The target is a CBS domain-containing protein from Actinomycetes.

Target sequence: MRARDIAMNLPTVRPADPVARAVRLMVVNRLPGLIVVDAADRPVAVLPGTQVLRLVIPGSYQNDPTLVRTIDEVHADLFWQEPGSLTVGDCLPDGAATPATVTPDATLLEIAILMARKHSPLIAVVDRSRTLRGAITLERLLTSLAVAGPGD

Starting minibinder sequence: SNVESAEVLFRDRRGREVLLRFRYDREGRVLLSEDGDYELIGILALDGRILNLNVFDKRNREVYDESDIISIELIPR

This is the structural model for those sequences.
Amino acid sequence: MRARDIAMNLPTVRPADPVARAVRLMVVNRLPGLIVVDAADRPVAVLPGTQVLRLVIPGSYQNDPTLVRTIDEVHADLFWQEPGSLTVGDCLPDGAATPATVTPDATLLEIAILMARKHSPLIAVVDRSRTLRGAITLERLLTSLAVAGPGD
Amino acid sequence: SNVESAEVLFRDRRGREVLLRFRYDREGRVLLSEDGDYELIGILALDGRILNLNVFDKRNREVYDESDIISIELIPR
């Protein structure tokens, strides 16, 4: 099997998209992150789910973890804030690394090595124009390896 | 992709069967119901198989998953 055989049409976001949309897509689809694309559908970043958490926790509690311990779990929902007008671009660190990419012809072993070395929750599958053609999560890769067996 | 629109029949939280047709927005990125109150969110394999599909009620912030969805028809271009 090759990248094209296991790749998925995962939802993507753009830097201008609201963070609320990114949260919705990740929660509904149970994704560990999203690929961020430009207007030409070229990957520019990965937005990990953990990065989004930094925006929905009130800033005062992010800077002092001791305050978080004073809030019992029953009332924790009252402290989650709406992302408001924040965009996906606001979540990305300056100089964020380009997501790891493969061509549709990449073998599952090549993909596995790349995911392990990059510690990326997602691998983008791109064509010669660097246009996104699909994405592969770790779960999708491992499921595909368990079915297909070695040597694909 | 080869999908132009989708028709989804699902059971709402009041037990009613609701049939919605979803079409892409102007940017071709979001599948919206005709009134714009629902979004179809999911994952397809590259061969077009449905891996995951949910109906999101934007007004009430409710998600309907495979246990609520009765039927799906993807309408090709």

All structures and binding outcomes described here come from computation, not from experimental measurement.

The first step changes binder E to W at position 27 and L to D at position 46. These loop residues respectively form a salt bridge with target R14 and rest against target R4 and A7. Predicted binding is greatly reduced, and no reliable pose emerges. Losing either the charge pair or the nonpolar contact could be responsible.

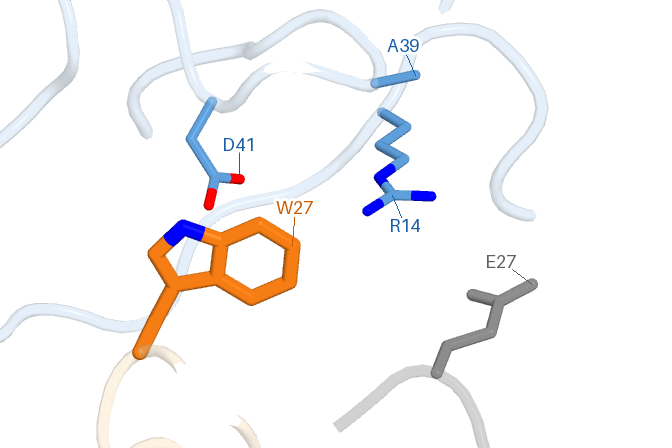
E to W at position 27, overlaid on the earlier pose near target R14, A39 and D41, with the old side chain gray, the new one orange and target residues blue. Only one of the repeated predictions is pictured each time, with dashes for its possible hydrogen bonds; some don't hold up in repeat predictions, and the text doesn't count them.

Next, L to A at position 46 shortens the side chain touching target R4 and A7. This is expected to hurt. The binder's placement becomes uncertain, suggesting that leucine helps anchor this loop.

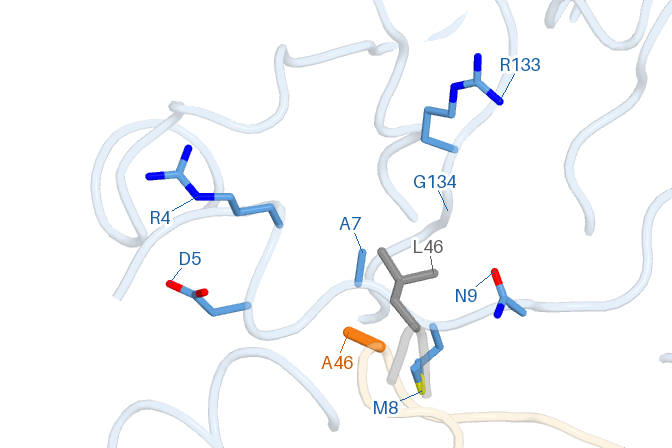
L to A at position 46, near target R4, A7 and R133.

Two strand replacements follow, I to W at position 43 and L to F at position 51. Both original residues touch target M8, and binder I43 also meets target L10 and N29. The pair is predicted to weaken binding sharply. No dependable complex results, perhaps because the rings crowd the surface around M8.

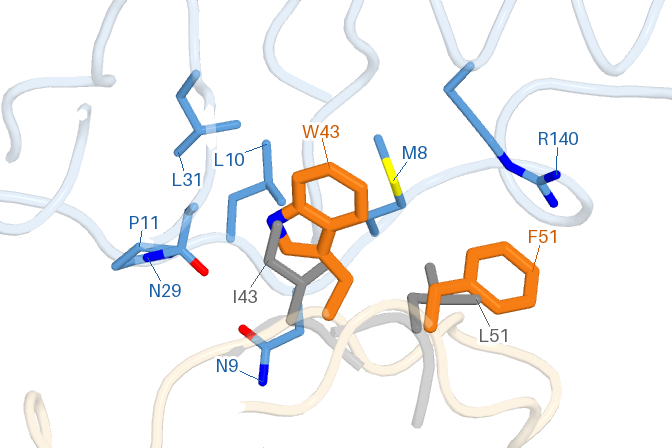
I to W at position 43 and L to F at position 51, near target M8, L10 and N29.

The next step combines N to K at position 52 with R to Y at position 61. Binder N52 hydrogen-bonds to target N29, while binder R61 has no lasting contact. Predicted binding is essentially unchanged, and neither replacement is kept. The lysine lies against N29 and bonds to its backbone, apparently an even exchange; the tyrosine finds no steady partner.

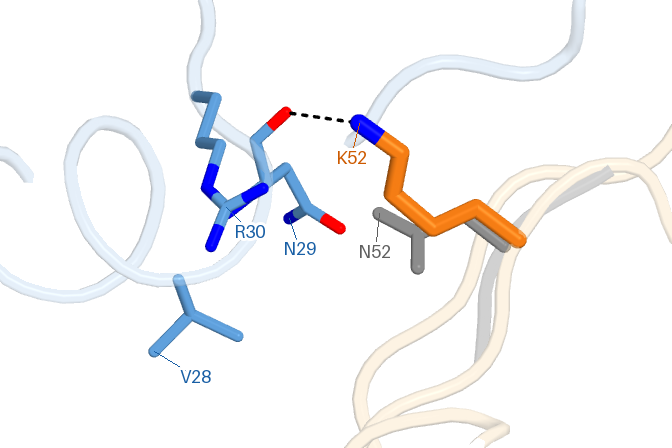
N to K at position 52, near target V28, N29 and R30.

F to L at position 56 removes a ring resting on target R24. Little effect on binding is expected, so phenylalanine stays. Leucine reaches the same residue, suggesting that this contact does not require an aromatic group.

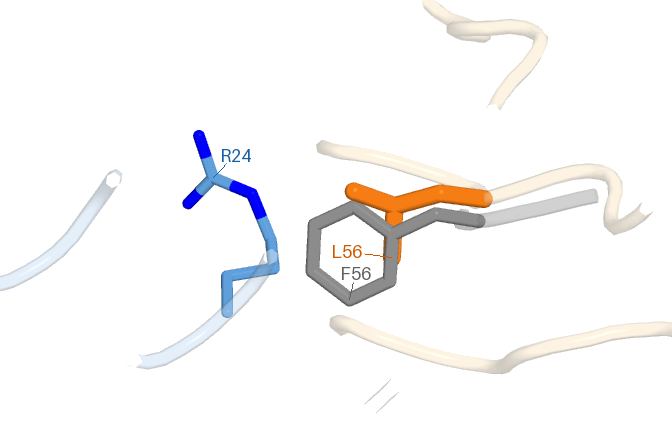
F to L at position 56, beside target R24.

On the same strand, N to D at position 52 and N to H at position 54 alter residues touching target N29 and V28, respectively. Predicted binding is about the same, and the pair is not retained. Aspartate preserves the hydrogen bond to N29, histidine bonds to the V28 backbone, and binder F56 also reaches V28, without evident net benefit.

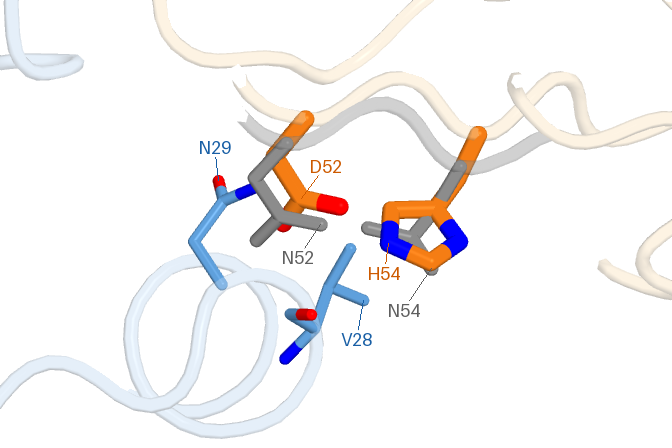
N to H at position 54 and N to D at position 52, beside target V28 and N29.

I to Y at position 41 comes with N to P at position 52. The isoleucine sits against target R24, L25 and V28, and the asparagine bonds to target N29. Predicted binding is much reduced, with no trustworthy pose. Proline may disturb the strand at this position, though its effect cannot be separated from tyrosine's.

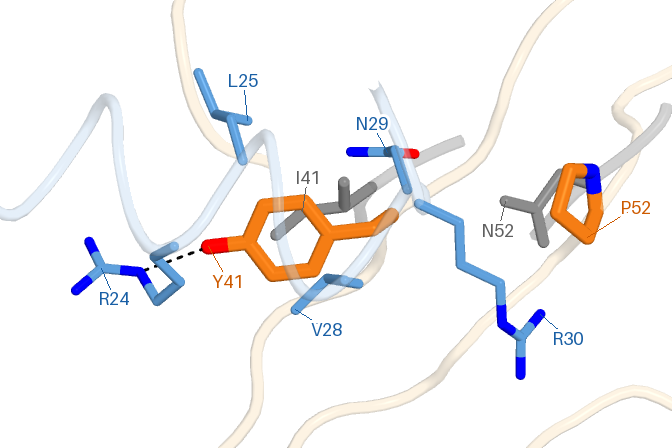
I to Y at position 41 and N to P at position 52, near target R24, L25, V28 and N29.

I to L at position 43 and L to F at position 51 revisit the residues covering target M8. This is expected to hurt badly, and the binder has no well-defined placement. Phenylalanine, shared with the earlier pair, may fit poorly, but losing isoleucine is also common to both.

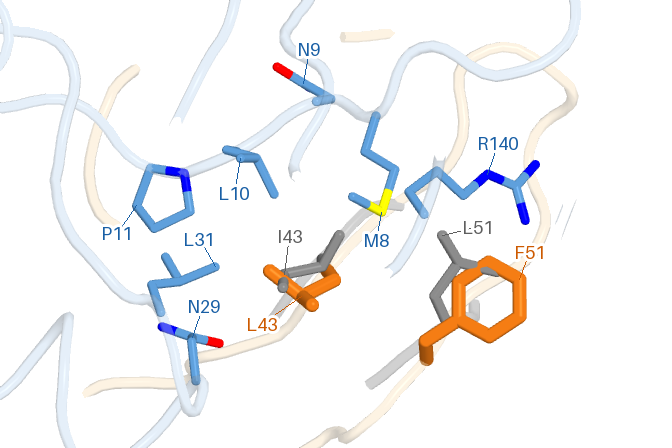
I to L at position 43 and L to F at position 51, near target M8, L10 and N29.

G to E at position 28 changes a loop residue with no consistent target contact. Predicted binding is improved, and this variant becomes the parent sequence for subsequent steps. Binder E28 and R29 gain backbone hydrogen bonds to target R21, and binder N60 bonds to target R24. Binder F56 moves from target R24 to V28, while binder E39 loses target R21 and binder N54 loses target V28. The benefit may come from how the loop sits, since the new carboxylate forms no salt bridge.

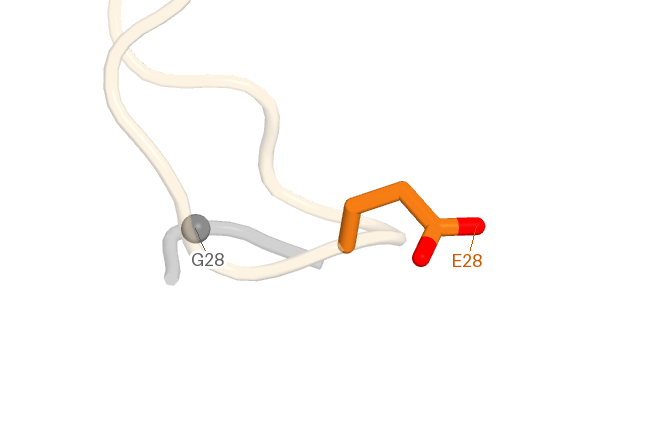
G to E at position 28, with the old binder overlaid on the new pose and no target residue close enough to draw.

The following step pairs I to Y at position 41 with A to G at position 45. The isoleucine now touches target V28, and the loop alanine grazes target A7 and N9. The pair is predicted to strengthen binding and is carried forward. Tyrosine covers target L25 and V28 and hydrogen-bonds to R24, while the glycine backbone bonds to N9; either could explain the gain. Binder E62 also forms a salt bridge with target R30, and binder R29 loses its packing against target R14.

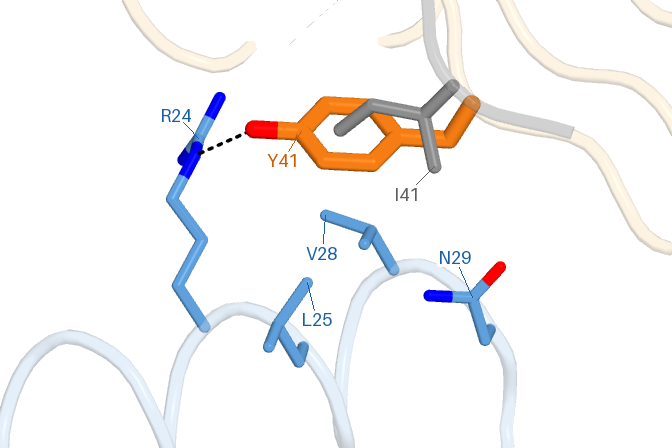
I to Y at position 41, near target R24, L25, V28 and N29.

L to Y at position 51 and E to M at position 62 alter the contact with target M8 and the salt bridge to target R30. A large drop in binding is predicted, leaving no reliable pose. A ring may again be unsuitable at position 51, although the lost charge could contribute.

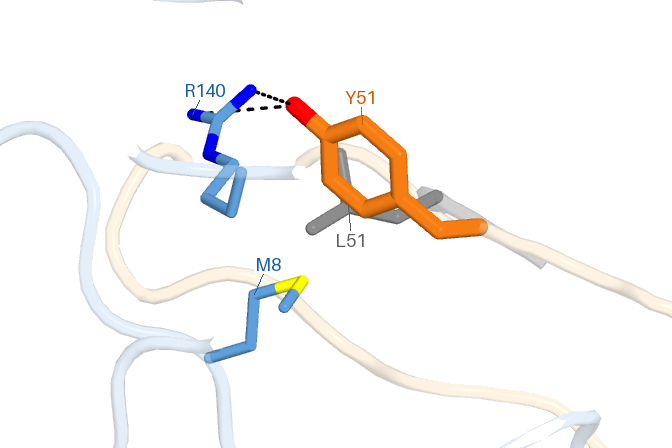
L to Y at position 51, near target M8 and R140.

Next come I to N at position 43, which touches target M8 and L10, and F to Y at position 56, which touches target V28. Together they are expected to hurt severely. The binder shifts, with asparagine leaving M8 and bonding to the L10 backbone, and tyrosine meeting target R24 and V28. The backbone bond between binder L44 and target N9 disappears, as do the hydrogen bonds from binder Y41 and N60 to R24. A polar residue at position 43 may pull the strand out of alignment.

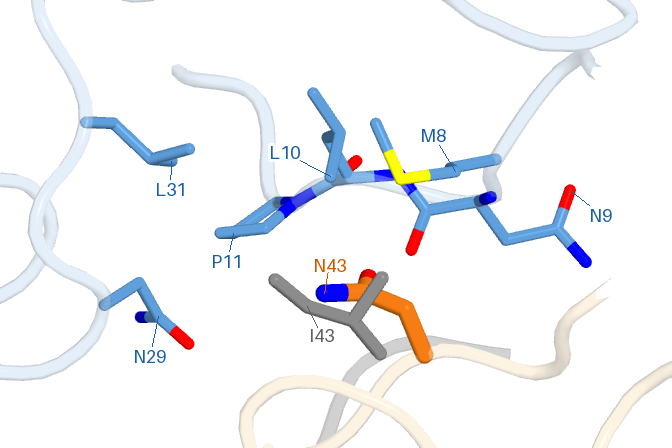
I to N at position 43, near target M8, N9 and L10.

G to P at position 42 accompanies N to L at position 52. Both original strand residues brush target N29, and the glycine also skims target N9. Predicted binding is greatly improved, and both replacements enter the parent sequence. Proline only grazes N9 and leucine has no steady contact, so their direct contacts do not explain the result. Binder R29, Y41 and L46 gain packing against target R14, N29 and R133, respectively, while the hydrogen bonds to target R24 and the salt bridge to R30 are lost. The pair may settle the sheet into a better-fitting shape.

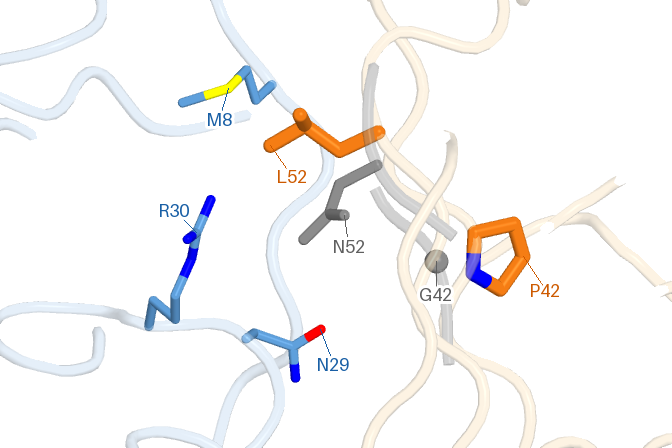
G to P at position 42 and N to L at position 52, near target M8, N29 and R30.

The next replacements are R to H at position 29 and L to R at position 51. Binder R29 lies against target R14, pairs with D17 and bonds through its backbone to R21; binder L51 touches target M8. This step is predicted to weaken binding. Histidine keeps only the backbone bond, and the new arginine retains M8 but approaches positively charged target R140. The lost salt bridge or the added repulsion may account for the decline.

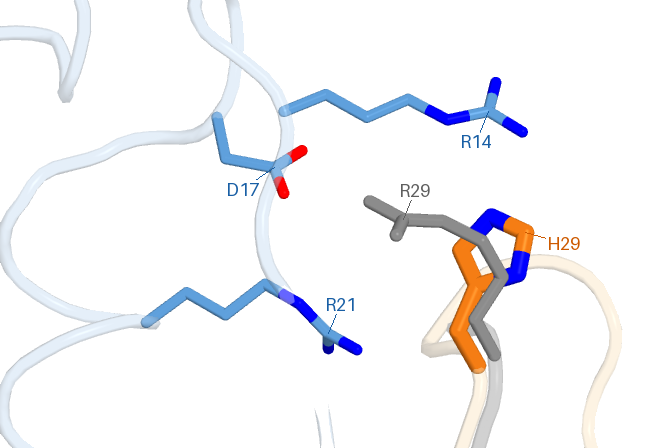
R to H at position 29, near target R14, D17 and R21.

L to Y at position 46 changes the contact with target R4, A7 and R133, while L to S at position 51 changes that with target M8. Predicted binding is reduced. Both residues keep their partners, but small, polar serine may cover M8 less well, or tyrosine may fit less snugly.

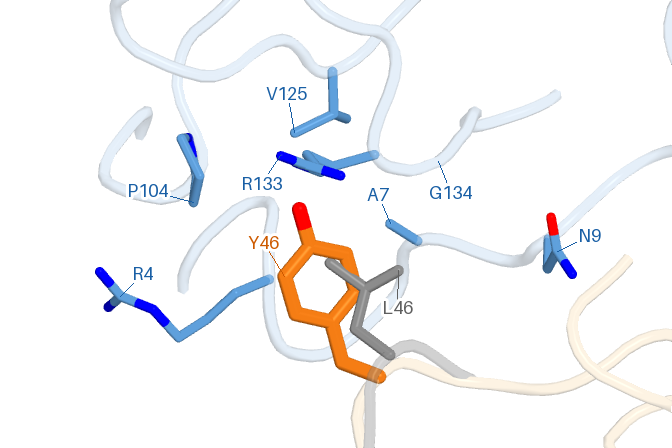
L to Y at position 46, near target R4, A7 and R133.

L to D at position 51 is combined with N to V at position 54. The leucine meets target M8, and the asparagine now touches target V28 and hydrogen-bonds to N29. The combination is expected to hurt. Aspartate keeps M8 and gains a salt bridge to target R140, but valine scarcely reaches V28 or N29. The new charge pair apparently cannot offset the lost hydrogen bond and nonpolar surface.

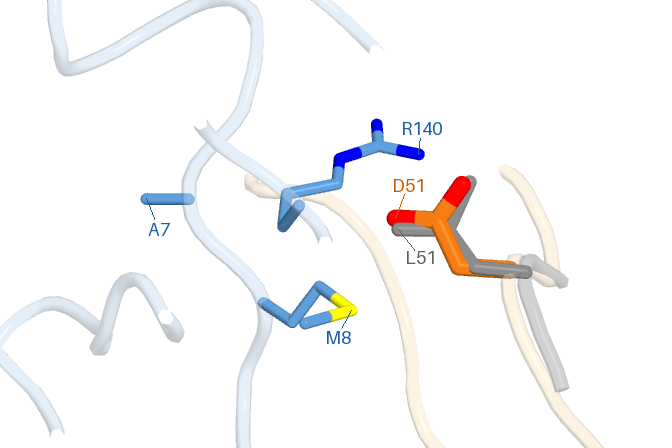
L to D at position 51, near target A7, M8 and R140.

E to T at position 28 and E to Q at position 39 neutralize residues that respectively make a backbone bond to target R21 and a salt bridge to target R24. Predicted binding falls steeply. Threonine keeps the backbone bond, but glutamine makes only faint contact. Binder R29 loses its bond to R21, and binder Y41 moves from target L25 and V28 toward L10 and P11. Negative charge may help position the binder along this arginine-rich helix.

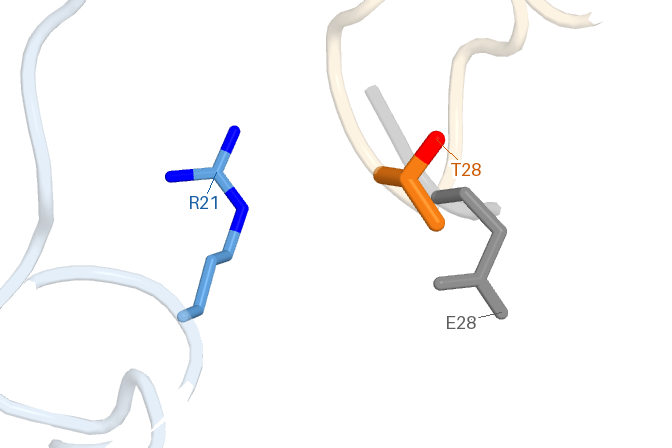
E to T at position 28, beside target R21.

L to I at position 52 alters a residue without a stable target partner. Predicted binding is effectively unchanged, so leucine is retained. Isoleucine just brushes target M8, and binder I43 gains target P11 and N29, contacts that seem to add little.

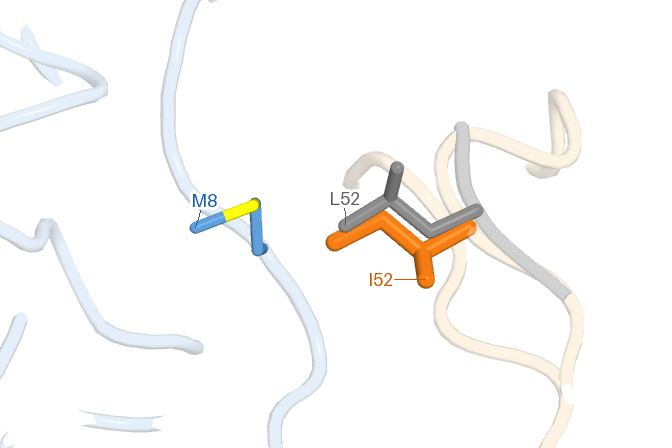
L to I at position 52, beside target M8.

The best design carries E28, Y41, P42, G45 and L52 as its replacements. Its interface is confidently modelled, and its predicted binding is far stronger than that of the starting sequence.

Final sequence: SNVESAEVLFRDRRGREVLLRFRYDREERVLLSEDGDYELYPILGLDGRILLLNVFDKRNREVYDESDIISIELIPR

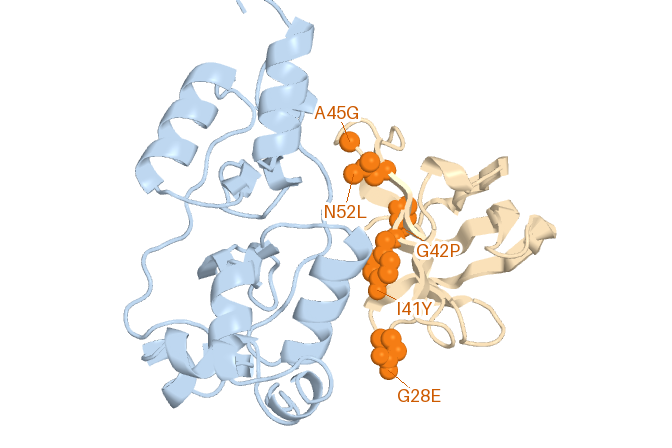
The final complex, with the target pale blue, the binder pale orange and side chains that differ from the start as orange spheres.

The predictions favor a binder with aliphatic I43 and L51 over target M8, its L44 backbone bonded to target N9, and L46 against target R4, A7 and R133. Along the target helix, binder Y41 covers L25 and V28, binder N54 hydrogen-bonds to N29, and position 56 supplies a hydrophobic side chain, with leucine matching phenylalanine in the starting design. Around this core, they favor acidic binder E28 and E39 toward target R21 and R24, and binder R29 paired with target D17. Binder G45 is supported only together with Y41, and P42 only together with L52, a position that tolerates several side chains.

The predictions disfavor shortening binder L46. On the less direct evidence of paired replacements, they also argue against replacing I43, placing aromatic or polar residues at position 51, putting proline at position 52, and removing the negative charges at positions 28 and 39 together.